Researcher: The starting design is an antibody Fv with these chains: VH: QVQLKQSDAELVKPGASVKISCKASGYTSKKIFIHWVKQKPEQGLDWIGYILISKGEAKYNEKFKDKVTLTADKSSSTASMHLNSLTSEDSAVYFCKRAIPPDTYWGQGTTLTVSS VL: DILMTQSHKFMSTSVGDRVSITCKASQDIGRSVAWYQQKPGRSPKVLIYSASNRATGVPDRFTGSGSGTDFTLTISNVQSEDLTDYFCQQYYDVPPTFGVGTKLELK

Its target is a glutaredoxin domain-containing protein from unclassified Chloroflexota, or possibly one domain of it: MTLVLYHRIADAECAAVRRIIVERGLKPRIDFQNVLTDAAEAFAAHGGERVPALWDGESLHQGRAAVLDALDGIR

Co-folded model of the target and the binder:
Amino acid sequence: MTLVLYHRIADAECAAVRRIIVERGLKPRIDFQNVLTDAAEAFAAHGGERVPALWDGESLHQGRAAVLDALDGIR
Amino acid sequence: QVQLKQSDAELVKPGASVKISCKASGYTSKKIFIHWVKQKPEQGLDWIGYILISKGEAKYNEKFKDKVTLTADKSSSTASMHLNSLTSEDSAVYFCKRAIPPDTYWGQGTTLTVSS
Amino acid sequence: DILMTQSHKFMSTSVGDRVSITCKASQDIGRSVAWYQQKPGRSPKVLIYSASNRATGVPDRFTGSGSGTDFTLTISNVQSEDLTDYFCQQYYDVPPTFGVGTKLELK
């Protein structure tokens, strides 16, 4: 199971979420897809409107708070 | 059936300009992003940039920003890449591509030969 | 820019063998790697994304592994149509960058 984080490098909210992902040791499990690269169309197709956004395979969790809440549910 | 059809091969003189087109069909999204990639003979691939067809908004790799201009025609779902001030270093195969994970769709490639 | 290094430009193998092609990123990119196959005169075809996920219609003999900086594409039971070029690509940061490729050829 691969989690996808839709992000931009130069975005403060994305940077905050990435730091938490690193602190929790989750970086090897998360596919970081920069919405300024190949990910742009897939992000739009998932209903993406803002970054950071986490795709868990079923739902897109958009915004820092929603992403952090979704990350709290991961073992 | 996503398809990307590129314009025919070009043979041009140094100093000229050229326009390479890529027509998208079979799309399922109103936000179509067309990426451009350069492949020189026996060398790797370089990402040039992308354009969002519906808005004509483009993002460029810094190394190509003075060489390349990307445009789009929304009504025909066609992206175009304009290369200026051509030199032999611009001789390459140019691909357009569209990424809809898990898949990536590529045009057939357009060979540009810059020769005196 | 993130540099993607494929240390072997050429690798020799035989039909039926198992071969592994490697790619190293110049920084930790998590799982943000794709692998492509390209036959002469043809467009690239994506094989693997997210380091280990097969794209639609890609045979099970193609597997991807690795995370962080070291990534591997493994082809089990090599077929004659597999004797072509393979390259990795990172999509962690802009610009996305590619390895120069590894040509798989008949021993």

How does the antibody sit?

Modeller: The structures and outcomes here are all computed, with none measured by experiment. Numbering is sequential along each chain; H: and L: mark the heavy and light chains, and target residues have no prefix. The heavy chain covers the loop and helix from L36 to A44, with salt bridges from H:K97 to D38 and H:R98 to E41. The light chain lies along K27 to Q33 and reaches H7, I9, L36 and T37. Each trial is compared with the parent, the best design so far.

Researcher: The first trial combines H:A99K and L:S50D. H:A99 rests against D38, and L:S50 hydrogen-bonds to D31. Is predicted binding better or worse?

Modeller: Worse; predicted binding drops. The lysine touches D38 without forming a salt bridge. The aspartate bonds to Q33 but sits close to D31, and repulsion between those like charges probably contributes.

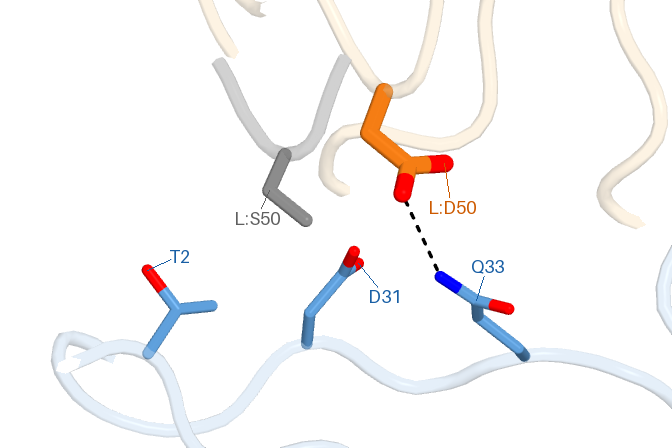
L:S50D near T2, D31 and Q33, with the old side chain gray, the new one orange and target residues blue. These views use one predicted model apiece and draw its polar contacts as dashes; the text counts only contacts that most of the models share.

Researcher: L:R31 lies against P28 and R29, and L:V94 against L36 and T37. What do L:R31F and L:V94D do to the modelled interaction?

Modeller: Nothing notable; it holds, and the parent stays. The phenylalanine keeps P28 and the aspartate keeps L36, so the R29 and T37 contacts they give up seem dispensable here.

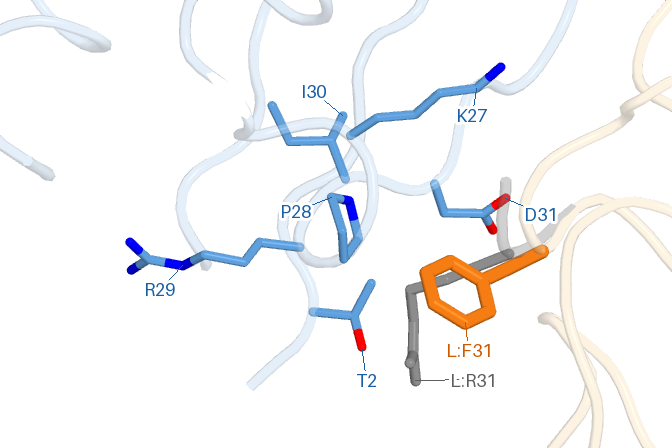
L:R31F beside the target stretch from K27 to D31.

Researcher: H:H35 touches T37, and L:D28 forms a salt bridge with K27. Are H:H35R and L:D28Q a predicted downgrade?

Modeller: Yes, a large one, and no reliable pose emerges. Arginine may be too long for that spot, and glutamine cannot form the salt bridge, but their effects can't be separated.

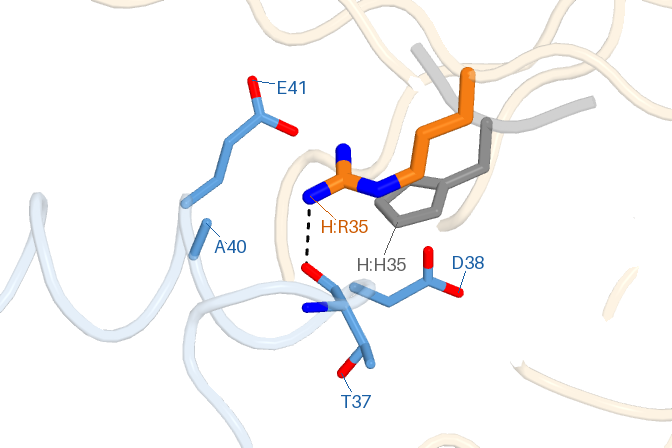
H:H35R with T37, D38, A40 and E41.

Researcher: L:Y92, in CDR-L3, covers H7, I9 and F32. Is L:Y92P expected to bind more tightly?

Modeller: No, less tightly in the prediction. There are new backbone hydrogen bonds to H7 and N34, but only F32 remains packed against this position, and neighbouring L:D93 loses I9. Proline is probably too small to replace the aromatic cover.

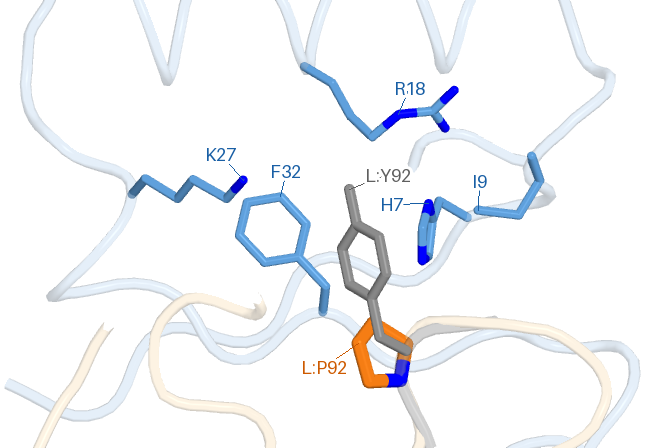
L:Y92P with H7, I9, R18 and F32.

Researcher: In CDR-H3, H:R98 pairs with E41, while H:I100 only grazes it. Would H:R98F with H:I100Y leave predicted binding unaffected?

Modeller: No, it would drop sharply, and the complex can't be placed with confidence. Losing the positive partner for E41 is a plausible cause, though the added bulk could also matter.

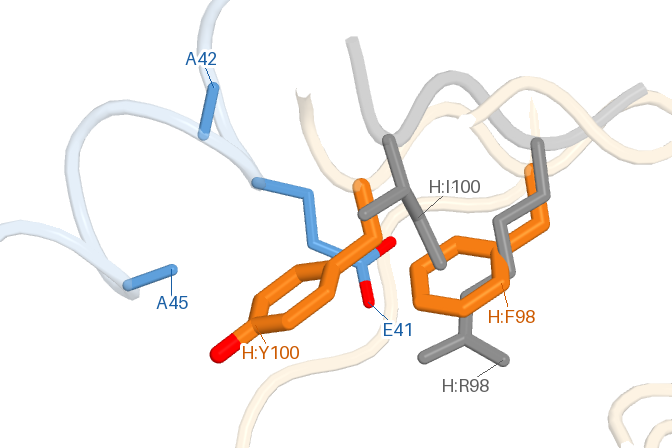
H:R98F and H:I100Y laid onto the parent's pose, near E41, A42 and A45.

Researcher: H:K31 leans on A44. After H:K31N, does the modelled antibody attach better?

Modeller: No, about as before, so the parent stays. Asparagine also reaches A44. An alanine offers no charge to pair with, which may be why the lysine isn't missed.

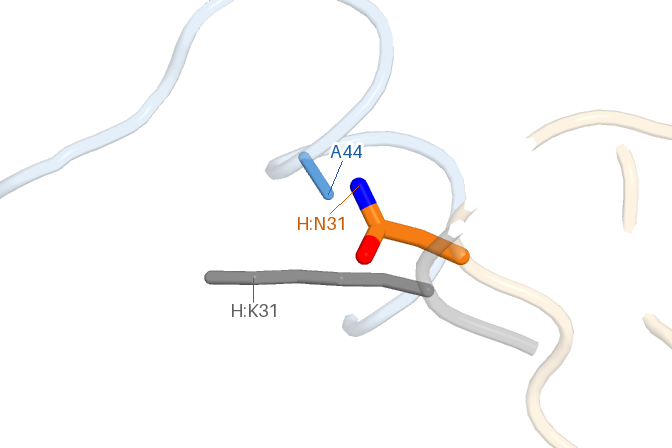
H:K31N beside A44.

Researcher: Next come H:K31I, at that A44 contact, and L:Y92W, where tyrosine covers H7, I9 and F32. Better or worse?

Modeller: Better; predicted binding improves, and this becomes the parent. Isoleucine keeps A44. Tryptophan keeps the tyrosine's partners, extends to R18 and makes a backbone hydrogen bond to N34. Its broader ring plausibly covers the patch more fully, although isoleucine may share the credit.

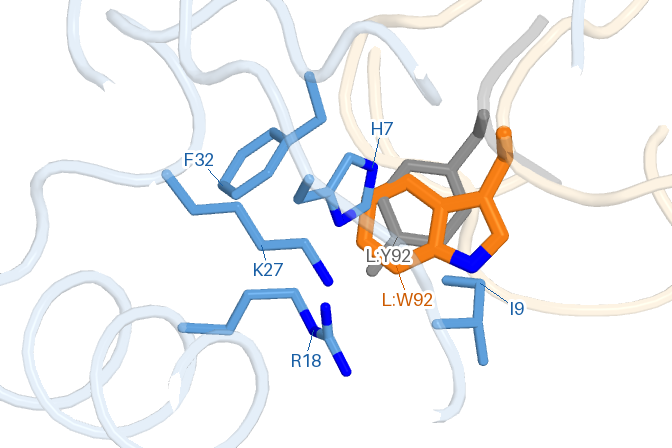
L:Y92W with H7, I9, R18 and F32.

Researcher: H:A99 sits against D38, and L:S50 against D31. What do H:A99F and L:S50V do to the interaction?

Modeller: They are predicted to loosen it greatly, leaving no trustworthy pose. Both put hydrophobic groups beside aspartates, and phenylalanine may not fit where alanine did. Either could be responsible.

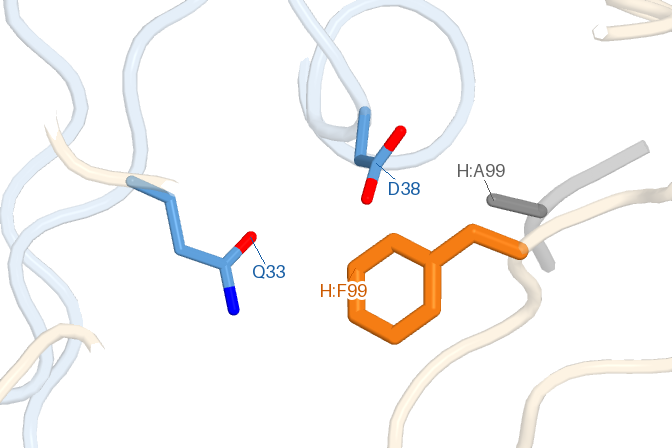
H:A99F near Q33 and D38.

Researcher: H:Y27 has no steady contact with the target, and H:R98 makes the E41 salt bridge. Are H:Y27T and H:R98S a downgrade?

Modeller: Yes, a large predicted downgrade. Serine scarcely reaches E41, and contacts with A44 and D31 go too. The missing salt bridge is the likeliest reason, though the threonine, still away from the target, could alter the shape of CDR-H1.

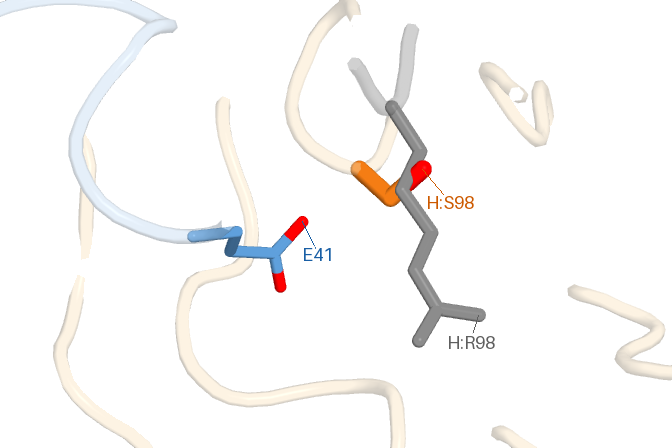
H:R98S beside E41.

Researcher: H:F33 lies over A40 and E41, with a backbone hydrogen bond to E41, and H:H35 now just brushes T37 and D38. Do H:F33M and H:H35Y give tighter predicted binding?

Modeller: No, weaker. Tyrosine presses against T37 and D38 and bonds to the backbone of D38 and A40. Methionine keeps the packing but loses the E41 hydrogen bond. The flat phenylalanine ring may suit that helix better, but the contacts don't settle it.

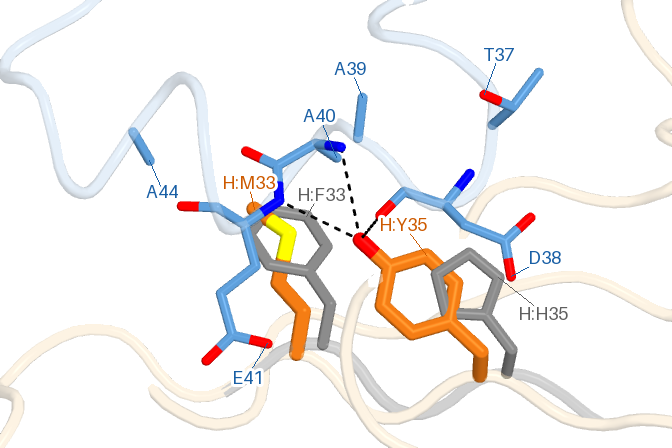
H:F33M and H:H35Y along the target from T37 to A44.

Researcher: Would H:H35I alone, replacing that light touch on T37 and D38, leave binding unaffected?

Modeller: Yes, essentially unaffected in the model, and the parent stays. Isoleucine meets D38, and H:W47 gains a hydrogen bond to D38 as L:Q89 loses one. The contacts seem to redistribute, so histidine isn't essential in this parent.

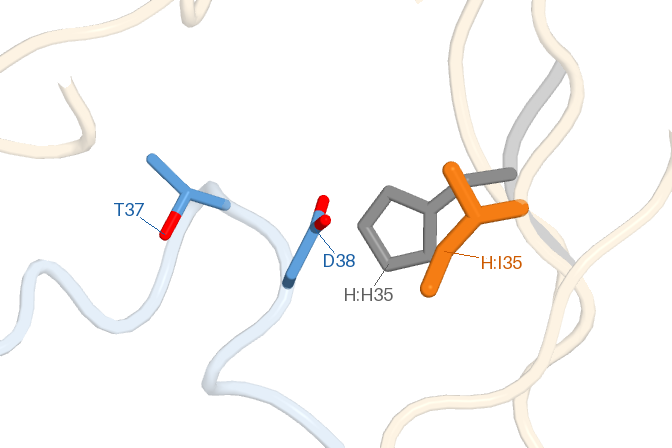
H:H35I beside T37 and D38.

Researcher: L:G30, in CDR-L1, makes only glancing contact with K27. After L:G30S, does the antibody attach better?

Modeller: Yes, it is predicted to attach better, and the swap is carried forward. Serine only skims K27 and F32, while H:P101 gains contact with Q33. That explains little; replacing a flexible glycine may steady the loop.

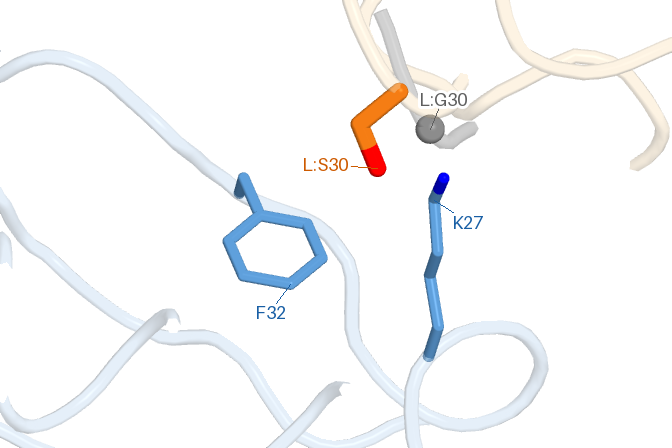
L:G30S near K27 and F32.

Researcher: L:Y91 bonds to D31, touches Q33 and has a backbone hydrogen bond to T37. L:V94 touches L36. With L:Y91L and L:V94I, is binding better or worse?

Modeller: Much better in the prediction, making this the parent. Leucine gives up D31 and Q33 but keeps the backbone bond and nestles against T37 and D38. Isoleucine stays on L36. H:H35 now bonds to the T37 backbone, and L:D28 regains its salt bridge with K27. Together the swaps seem to seat the L36 to D38 loop more snugly between the chains.

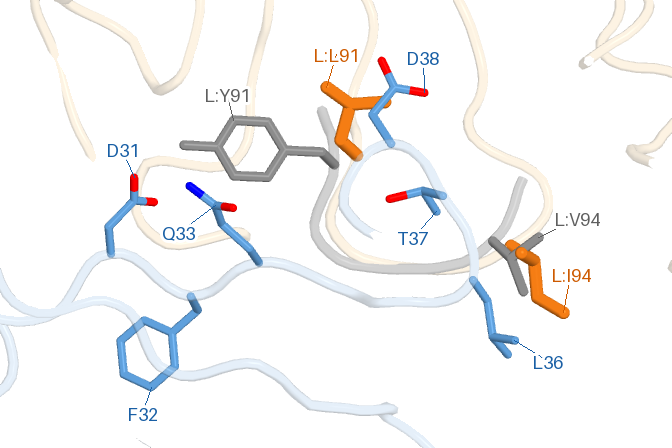
L:Y91L and L:V94I with D31, Q33, L36, T37 and D38.

Researcher: H:F33 covers A40 and E41, and H:I100 hardly reaches E41. What do H:F33W and H:I100L do?

Modeller: Nothing notable; the predicted interaction holds, and the parent stays. Tryptophan extends to A44, and leucine meets E41 and A42. However, H:I31 loses A44 and the backbone bond to E41 goes, so gains and losses may cancel.

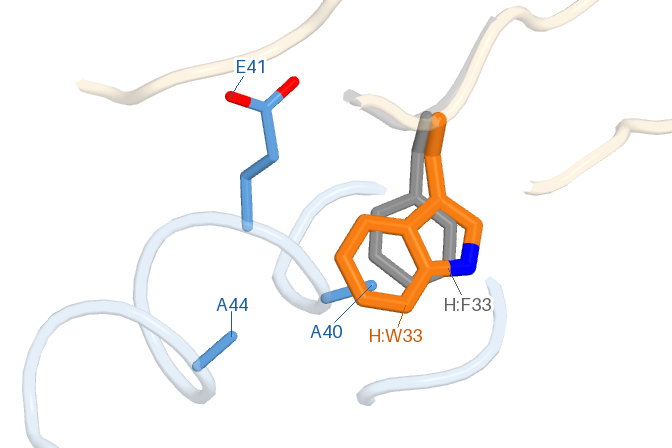
H:F33W over A40, E41 and A44.

Researcher: Now H:F33Y, on that A40 and E41 surface, comes with L:W92Y, where tryptophan spans H7, I9, R18 and F32. Is that a downgrade?

Modeller: Yes, a predicted downgrade. H:Y33 reproduces the phenylalanine's contacts, whereas L:Y92 keeps only I9 and the backbone bond to N34. That points to the smaller ring at L:92, without isolating it.

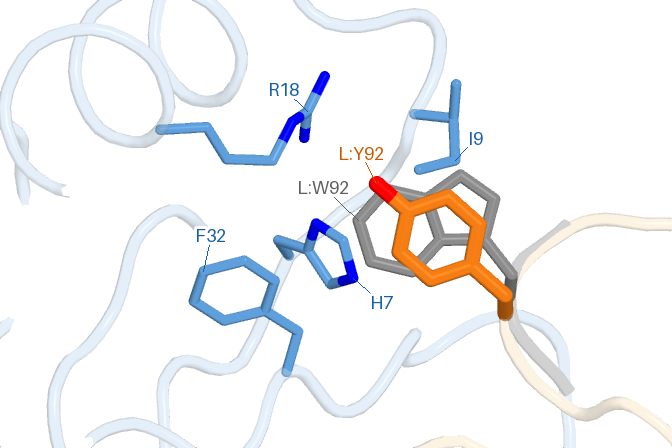
L:W92Y with H7, I9, R18 and F32.

Researcher: L:R31 now bonds to the backbone of P28 and I30, and L:L91 sits against T37 and D38. Do L:R31F and L:L91Y bind more tightly?

Modeller: No, far less tightly in the model. Phenylalanine touches P28 but can't make those bonds. Tyrosine recovers D31 but gives up the packing on T37 and D38, and H:H35 loses T37. Since L:R31F was tolerated in an earlier pair, I suspect the tyrosine, though the arginine may matter more in this parent.

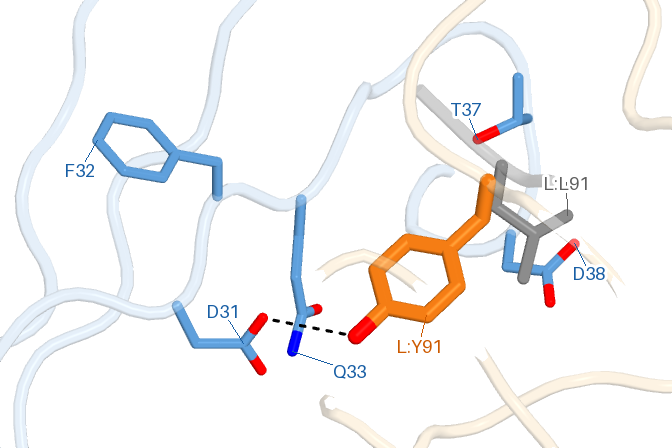
L:L91Y with D31, Q33, T37 and D38.

Researcher: L:S32 hydrogen-bonds to the backbone of the target's F32. Would L:S32F leave binding unaffected?

Modeller: No, predicted binding would fall steeply. The new ring touches F32, but the hydrogen bond disappears, along with the hold of H:H35 on T37 and the K27 salt bridge. A bulky group against this strand probably shifts the whole fit.

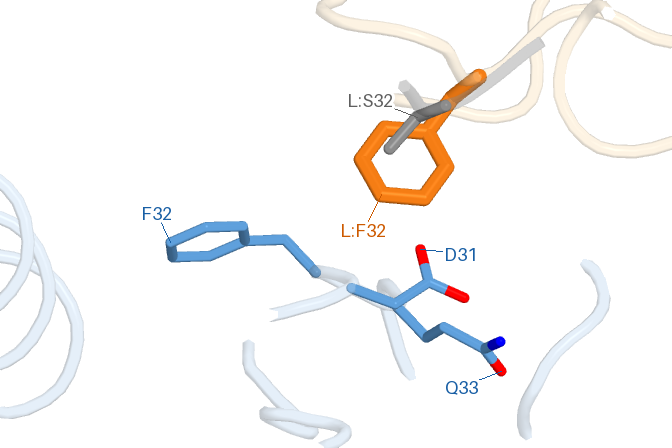
L:S32F beside the target's D31, F32 and Q33.

Researcher: H:H35 holds T37, and H:R98 pairs with E41. After H:H35T and H:R98Y, does the antibody attach better?

Modeller: No, it is predicted to attach far less well. Tyrosine hydrogen-bonds to E41 but supplies no positive charge. Threonine only brushes D38, and L:L91 also loses T37. Weakening either site could account for the drop.

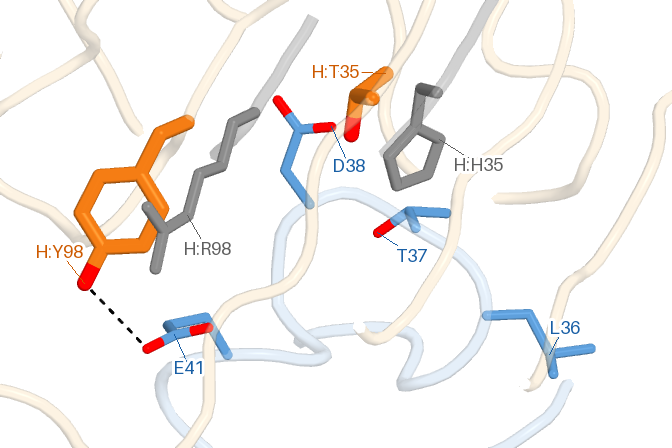
H:H35T and H:R98Y with L36, T37, D38 and E41.

Researcher: Which design comes out best overall?

Modeller: The one carrying H:K31I, L:G30S, L:Y91L, L:Y92W and L:V94I. Its modelled interface is confident, and it is predicted to bind far better than the start: VH: QVQLKQSDAELVKPGASVKISCKASGYTSKIIFIHWVKQKPEQGLDWIGYILISKGEAKYNEKFKDKVTLTADKSSSTASMHLNSLTSEDSAVYFCKRAIPPDTYWGQGTTLTVSS VL: DILMTQSHKFMSTSVGDRVSITCKASQDISRSVAWYQQKPGRSPKVLIYSASNRATGVPDRFTGSGSGTDFTLTISNVQSEDLTDYFCQQLWDIPPTFGVGTKLELK

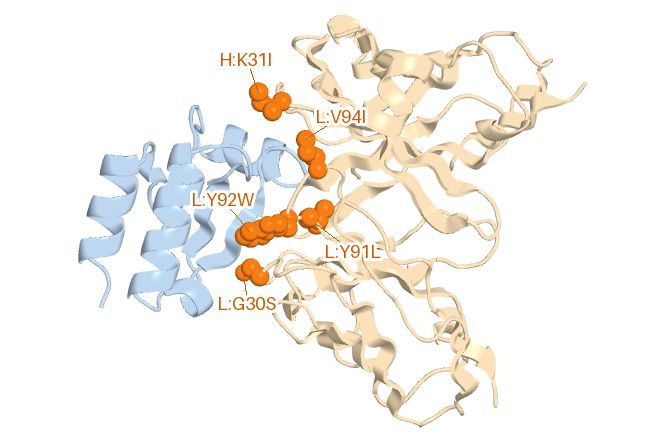
The final complex, with the target pale blue, the binder pale orange and side chains that differ from the start as orange spheres.

Researcher: What does this target want from a binder?

Modeller: The predictions favor positive partners for its acidic residues: H:R98 at E41, and H:K97, which was never varied, at D38. Every variant lacking H:R98 fares far worse, though each carries a second swap.

They also favor a broad aromatic at L:92 over H7, I9, R18 and F32, and aliphatic side chains at L:91 and L:94 around L36 to D38, with H:H35 alongside. An aromatic at H:33 suits A40 and E41, while H:31 is tolerant. Along the K27 to F32 stretch, they favor small polar serines at L:30, L:32 and L:50.

They disfavor bulk at L:32, proline at L:92 and, on the evidence of paired swaps, a large residue at H:99 or a negative charge beside D31. A new hydrogen bond is a poor guide by itself, since several variants gain one and still lose predicted binding.